The target was the bacterial chemotaxis protein CheW.

Target sequence: MKEAANIEQDPLTEDQHLQLVAFRLGREEYAVNILNVQEINRFSDITRVPNAPLYVEGVINLRGRVIPVMNLRTRFDLQDKTRDRESRIMVVDVDGMTFGILVDSVTEVLSVSSGGIKPPPALTPDKHSEYIKGISKNGDRLIILLDLEKLTGDNKGIRSDGNTN

Starting minibinder sequence: MTKSEYVKKIKELVKKISEDPELKKYLKKLESKDTIIAKYGTIQLQIYLLKNFPAEKIEEVMEILADFKKFLKNQ

Co-folded model of the target and the binder:
């Protein structure tokens, strides 16, 4: 029988690690929590939707389910980019809402310390910073952590069945 | 399909594509009893395959990886 003292596993430390999927929009690198990511697809077959917000690229058919795809460049008022072989659709799920995010490329899964996440700089306009949970440094890279819940909060037309406040 | 059946099929399909040690590392994660580690490996495989191989070679394995991720979510 072992009376160990104690090296307990480290789940009780304050400094938890987040596993993120990193992706690029232009020269900047963003990330989201990997647990929100359902799959990553090569760009394909986006069907335009009339009267959708400009940042909604359209919809895709994901094995029988119609999923809206958000163009993050347009959402963040960045200049749009012609898609290429590196373009990806990241399918994410947030509170039961599934949608795709069109990104320039997906780079890797990385681990960051939650204590190492800093608030975004105050120099940016508040409108764009509302979708950012924080910024993390990973070596020489600055990774912008997105707040997926706030991205979907402005998309009432995507999930509304007359249940708007 | 069971978890074991998913993992076996994914391994067979990946072996037909490449013997890259990086792929073997991610495949091993799929076997983990920790569902969160298996989910990480699934996404890491998708990222690596999309980056390094043409669509024609990876289409089948990408689909079963997506089904496996959904299977893991329902565990």
């Amino acid at each position: 029988m072992k009376e160990a003292a104690n090296i307990e596993q480290d789940p009780l430390t304050e400094d938890q690690h987040l596993q993120l999927v990193a992706f690029r929009l232009g020269r900047e690198e963003y990330a989201v929590n990997i647990l929100n990511v359902q799959e990553i697809n090569r760009f394909s077959d986006i069907t335009r939707v009339p009267n959708a917000p400009l940042y909604v690229e359209g919809v895709i058919n994901l094995r029988g389910r119609v999923i809206p795809v958000m163009n993050l460049r347009t959402r963040f008022d960045l200049q749009d980019k012609t898609r290429d072989r590196e373009s990806r659709i990241m399918v994410v799920d947030v509170d039961g809402m599934t949608f795709g995010i069109l990104v320039d490329s997906v780079t890797e899964v990385l681990s960051v310390s939650s204590g190492g996440i800093k608030p975004p700089p105050a120099l940016t306009p508040d409108k764009h910073s509302e979708y950012i949970k924080g910024i993390s440094k990973n070596g020489d890279r600055l990774i912008i952590l997105l707040d997926l819940e706030k991205l979907t909060g402005d998309n009432k037309g995507i999930r509304s069945d007359g249940n708007t406040n | 399909m069971t978890k074991s059946e998913y993992v076996k099929k994914i391994k067979e399909l990946v072996k037909k594509i490449s013997e890259d040690p990086e792929l073997k590392k991610y495949l091993k994660k799929l076997e983990s009893k920790d569902t969160i580690i298996a989910k990480y490996g699934t996404i890491q495989l998708q990222i690596y395959l999309l980056k390094n191989f043409p669509a024609e070679k990876i289409e089948e394995v990408m689909e079963i990886l997506a089904d496996f991720k959904k299977f893991l979510k329902n565990q």

All interfaces were computer models, and the effects on binding were predicted from them rather than measured.

## Mutant 1

The starting binder received three changes: L to F at position 50, A to L at 55 and D to F at 67. In helix 3, L50 had packed against target I40, R42 and R88, with a backbone hydrogen bond to R88. In helix 4, A55 had touched target R42, and D67 had formed a salt bridge with target R63.

Predicted binding was far weaker. The binder shifted, placing F50 against target Q19, I34 and L35, leaving L55 and F67 without lasting contacts and breaking the salt bridge from K73 to target D93. The larger side chains may not have fitted the original arrangement.

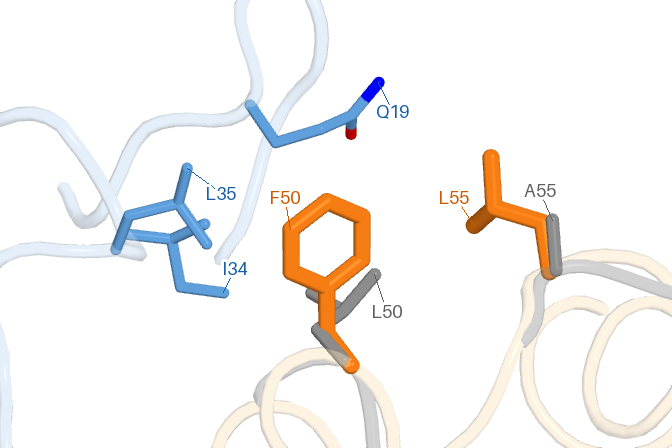
L to F at 50 and A to L at 55, with the old binder overlaid on the new pose (old side chains gray, new ones orange, target Q19, I34 and L35 blue). Dashes in these pictures mark polar contacts in a single prediction; some don't hold up in repeat predictions, and the text doesn't count them.

## Mutant 2

Q was changed to L at position 44 in helix 3, where glutamine had rested against target V109. A large predicted loss followed. The binder could not be placed reliably, so no contacts explained it, although a branched, nonpolar side chain may fit poorly here.

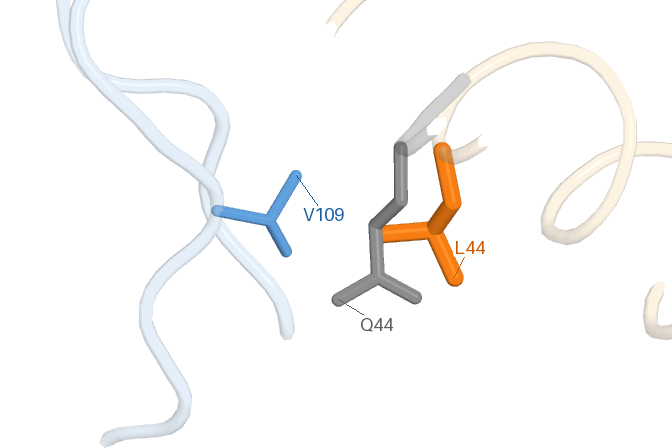
Q to L at 44, with target V109.

## Mutant 3

K to A at position 73 replaced the helix 4 lysine that paired with target D93. Predicted affinity was essentially unchanged, and the starting design was retained. Alanine made no persistent contact, suggesting that the salt bridge had contributed little.

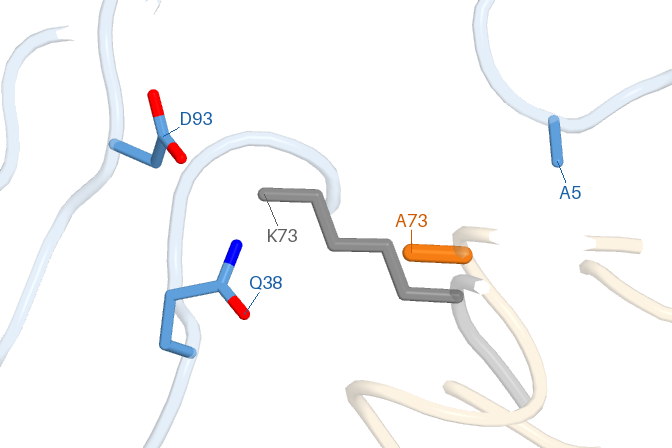
K to A at 73, with target A5, Q38 and D93.

## Mutant 4

This mutant combined I to K at position 47, L to E at 50 and K to R at 69. In helix 3, I47 had contacted target I40, V106 and E108, and L50 target I40, R42 and R88. In helix 4, K69 had touched target Q38 and hydrogen-bonded to the backbone of target V37.

Predicted affinity was much lower, and no dependable binding mode emerged. Placing charges against nonpolar target I40 and V106 was a plausible cause, though no change was isolated.

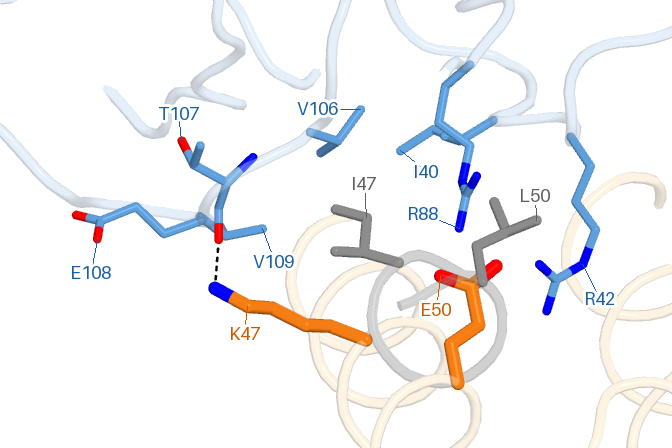
I to K at 47 and L to E at 50, with target I40, R42, R88 and V106.

## Mutant 5

I was changed to T at position 36 in helix 3, where isoleucine had only grazed target L35. The result was a predicted gain, making this the best design so far. Threonine likewise hardly reached L35, so the contacts did not explain the improvement.

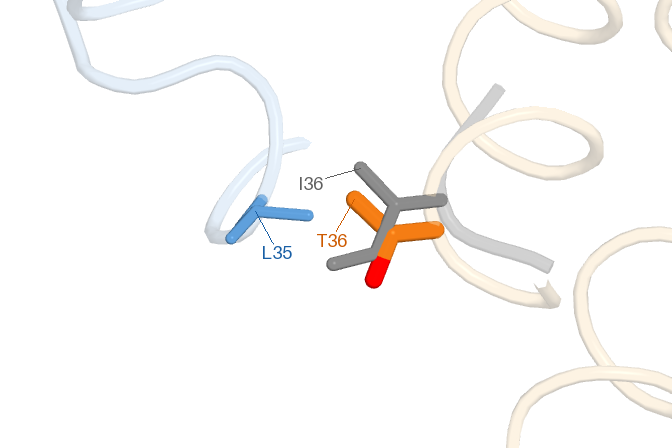
I to T at 36, with target L35.

## Mutant 6

With T36 carried forward, L was changed to I at position 50. Leucine had lain against target I40 and R88, its backbone hydrogen-bonded to R88. Predicted binding became much weaker. Isoleucine touched both residues but lost that bond, binder Q46 lost its bond to the target I40 backbone, and binder K70 approached the like-charged target R65. Branching nearer the backbone probably disturbed how the helix sat.

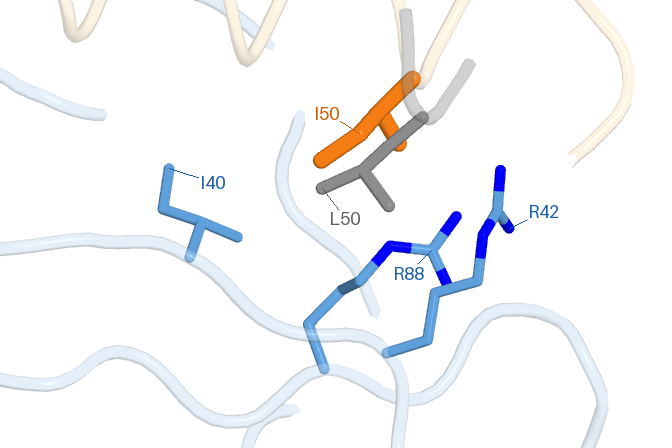
L to I at 50, with target I40, R42 and R88.

## Mutant 7

I to M at position 43 altered a helix 3 residue lying against target I34 and V37. Predicted affinity stayed level, and the change was not kept. Methionine also reached target V21, I40 and V109, and binder K39 and Y40 gained contacts, but D67 lost its salt bridge to target R63. These effects may have cancelled.

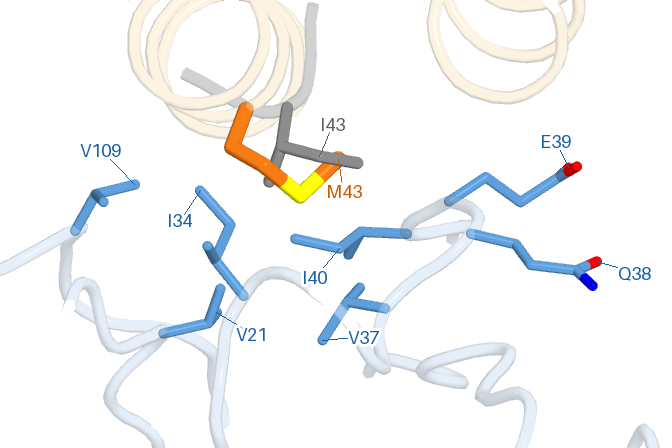
I to M at 43, with target V21, I34, V37, I40 and V109.

## Mutant 8

The changes were L to Y at position 50, E to W at 63 and K to S at 69. L50 had engaged target I40 and R88, E63 in helix 4 had brushed target R63, and K69 had contacted target V37 and Q38.

Predicted binding was weaker. W63 lay against target R63, while S69 and binder K39 hydrogen-bonded to the target backbone at Q38 and V37, respectively. Y50 still touched target R88 but lost the hydrogen bond and the packing with I40, which may have outweighed those additions.

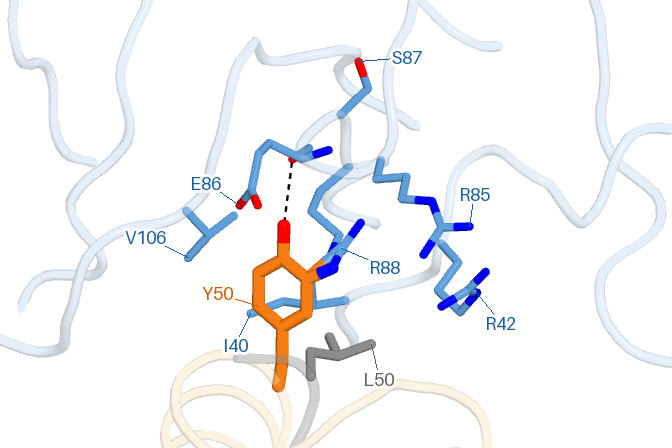
L to Y at 50, with target I40, R42 and R88.

## Mutant 9

Y to F at position 40 accompanied L to F at 50 and K to Y at 73. Y40, in helix 3, had hydrogen-bonded to target Q19 and also touched I34 and V109. L50 had contacted target I40 and R88, and K73 target D93.

The predicted loss was large, and the binder's placement was uncertain. An aromatic ring at position 50, as in mutants 1 and 8, was a likely but unproven contributor.

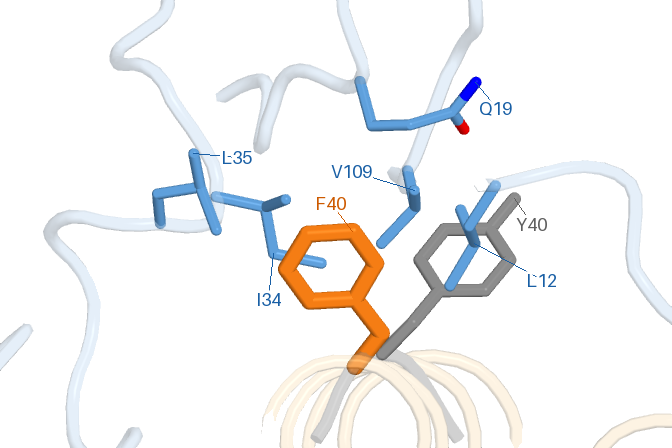
Y to F at 40, with target Q19, I34 and V109.

## Mutant 10

Helix 3 received Y to Q at position 40, Q to S at 44 and K to D at 51. Y40 had contacted target Q19, I34 and V109, Q44 had leaned on target V109, and K51 had skimmed target R88 and T107.

Predicted affinity was higher, and all three changes were carried forward. Q40 preserved the Q19 hydrogen bond and V109 packing, S44 scarcely met V109, and D51 formed a salt bridge with R88. Binder T36, K39 and I43 gained packing, while D67 lost its pairing with target R63. Reversing the charge beside R88 plausibly helped, as might the smaller side chains, but their contributions were not separated.

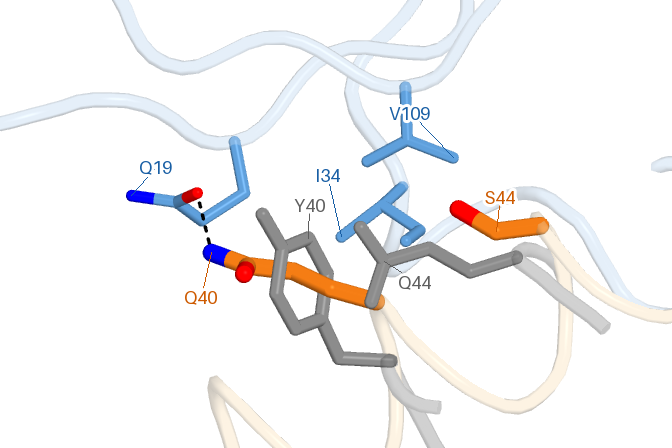
Y to Q at 40 and Q to S at 44, with target Q19, I34 and V109.

## Mutant 11

A was changed to D at position 55, which had packed against target R42. There was no clear predicted gain or loss, and alanine was retained. Aspartate added a salt bridge to R42, which also hydrogen-bonded to the binder's L50 backbone, while binder K70 left target Q38. The cost of stripping water from the charges may have offset their attraction.

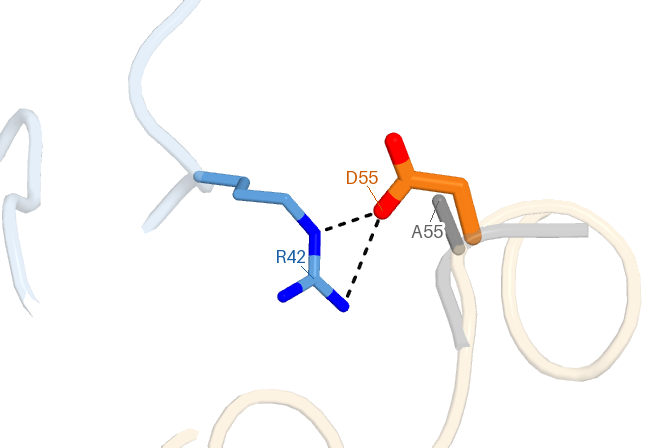
A to D at 55, with target R42.

## Mutant 12

Helix 4 received K to M at position 69 and K to L at 73. K69 had touched target Q38 and hydrogen-bonded to the backbone of target I34 and V37, while K73 had paired with target D93.

Predicted binding was stronger, and this became the best design so far. M69 packed against target I34 and Q38, and L73 against target L35 and Q38. Covering this partly nonpolar patch was probably worth more than the lost polar bonds, although neither change was tried alone.

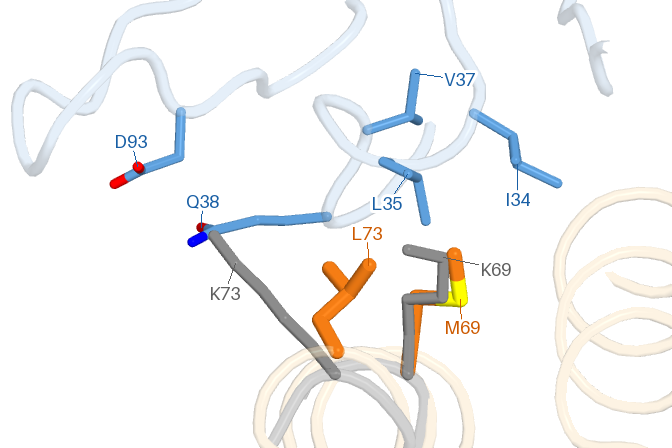
K to M at 69 and K to L at 73, with target I34, L35, Q38 and D93.

## Mutant 13

K to E at position 39 was paired with E to D at 63. K39, in helix 3, had rested on target L35, and E63 on target R63. Predicted affinity was about the same, and neither change was kept. D63 formed a salt bridge with R63, whereas E39 only brushed target I34 and L35, possibly an even trade.

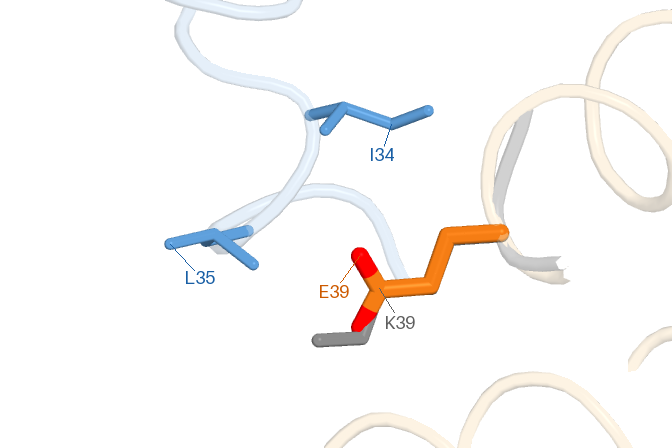
K to E at 39, with target I34 and L35.

## Mutant 14

K was changed to T at position 70 in helix 4, where lysine had touched target Q38 near the positive target residues R63 and R65. Predicted binding held steady, and lysine stayed. Threonine had no stable contact, so relief from repulsion may have been balanced by lost packing.

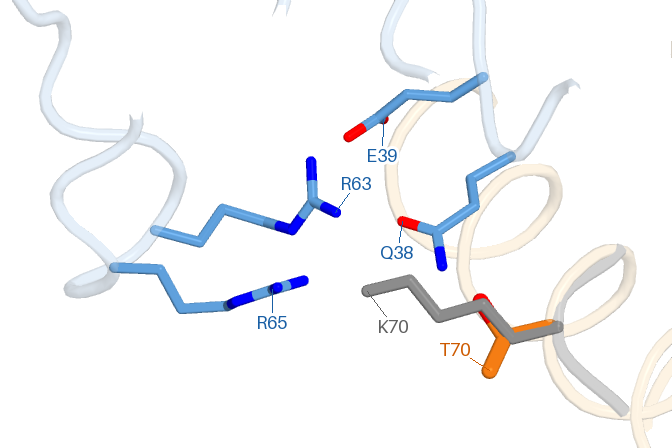
K to T at 70, with target Q38, R63 and R65.

## Mutant 15

This mutant carried Q to H at position 46, I to Y at 47 and M to W at 69. Q46 had touched target E39 and hydrogen-bonded to the target I40 backbone. I47 had contacted target I40, V106 and E108, and M69 target I34 and Q38.

Predicted affinity was far lower, with no trustworthy model of the complex. The rings may have crowded closely fitted sites, but none could be singled out.

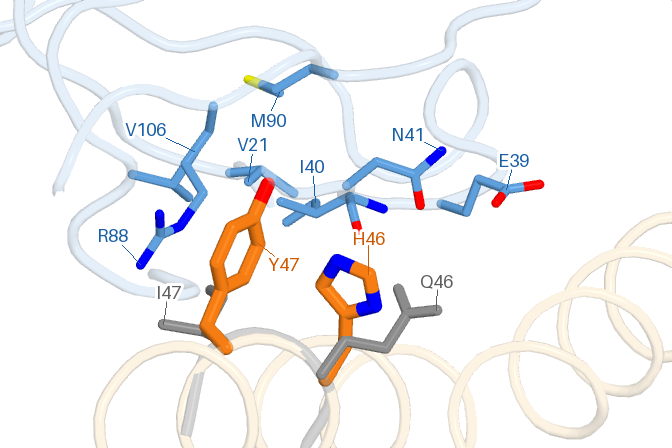
I to Y at 47 and Q to H at 46, overlaid on the earlier design's pose, with target E39, I40 and V106.

## Mutant 16

Q to D at position 40 was combined with M to L at 62. Q40 had hydrogen-bonded to target Q19 and touched V109, while M62 in helix 4 had grazed target I40. Predicted binding was similar, and both changes were dropped. D40 retained only the V109 contact and L62 had no lasting partner, suggesting that the Q19 bond was dispensable.

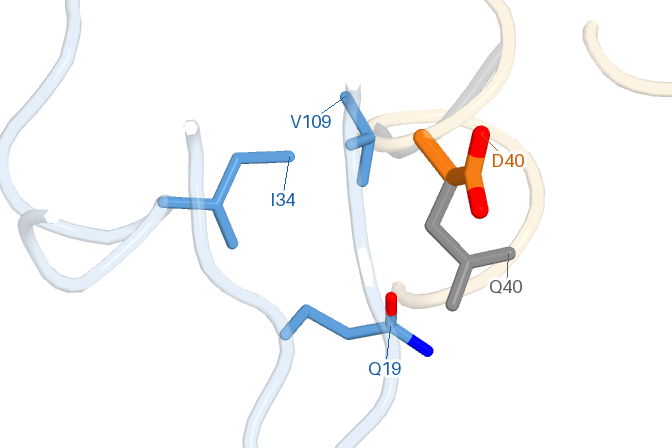
Q to D at 40, with target Q19, I34 and V109.

## Mutant 17

A to D at position 55, where alanine touched target R42, was repeated in the design carrying M69 and L73. Predicted affinity hardly moved, so alanine remained. R42 again gained a salt bridge with D55 and a hydrogen bond to the binder's L50 backbone, bonds that perhaps merely replaced those with water.

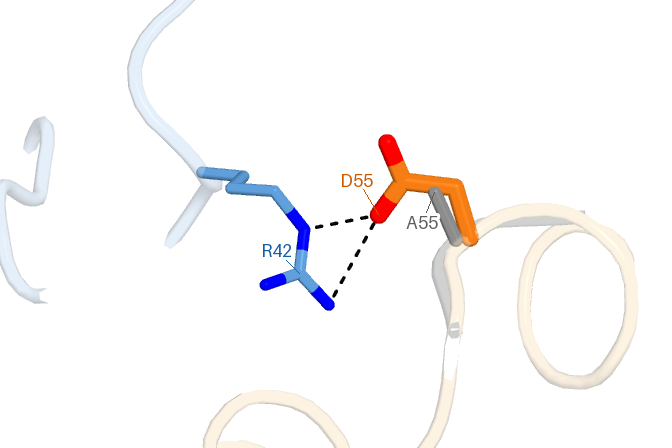
A to D at 55, beside target R42.

## Mutant 18

The changes were E to G at position 19, K to M at 39 and V to A at 61. Binder E19, in a loop, and V61, in helix 4, had no regular target contact, while K39 had lain against target L35. No appreciable predicted difference resulted, and none was adopted. G19 and A61 stayed off the interface and M39 still touched L35, suggesting that this contact did not need a charge.

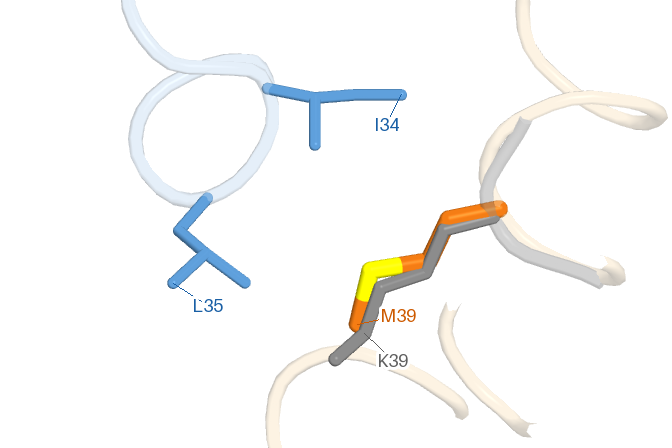
K to M at 39, with target I34 and L35.

## Final design

Mutant 12 was the best overall, with far stronger predicted binding than the start and a confidently modelled interface. It carried I to T at position 36, Y to Q at 40, Q to S at 44, K to D at 51, K to M at 69 and K to L at 73.

Final sequence: MTKSEYVKKIKELVKKISEDPELKKYLKKLESKDTTIAKQGTISLQIYLLDNFPAEKIEEVMEILADFMKFLLNQ

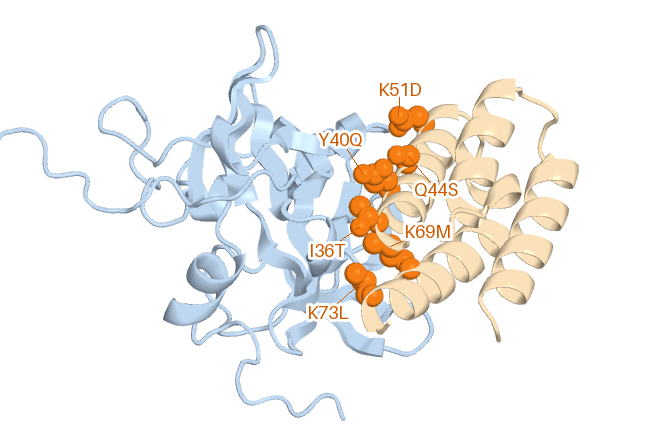
The final complex, with the target pale blue, the binder pale orange and side chains differing from the start as orange spheres.

The predictions favored an aliphatic core on binder helix 3: isoleucine or methionine at 43 against target V21, I34 and V109, I47 against target I40 and V106, and specifically leucine at 50 against target I40 and R88. Binder Q46 hydrogen-bonded to the target backbone alongside. Threonine was favored at 36, and Q40, S44 and D51 were favored as a group, with the acid facing target R88. On helix 4, the preferred pair at 69 and 73 was nonpolar, covering target I34, L35 and Q38.

Extra salt bridges to target R42 or R63 brought no net predicted gain. The predictions disfavored leucine at 44, isoleucine at 50, and every combination that put a charged or aromatic side chain at 47 or 50.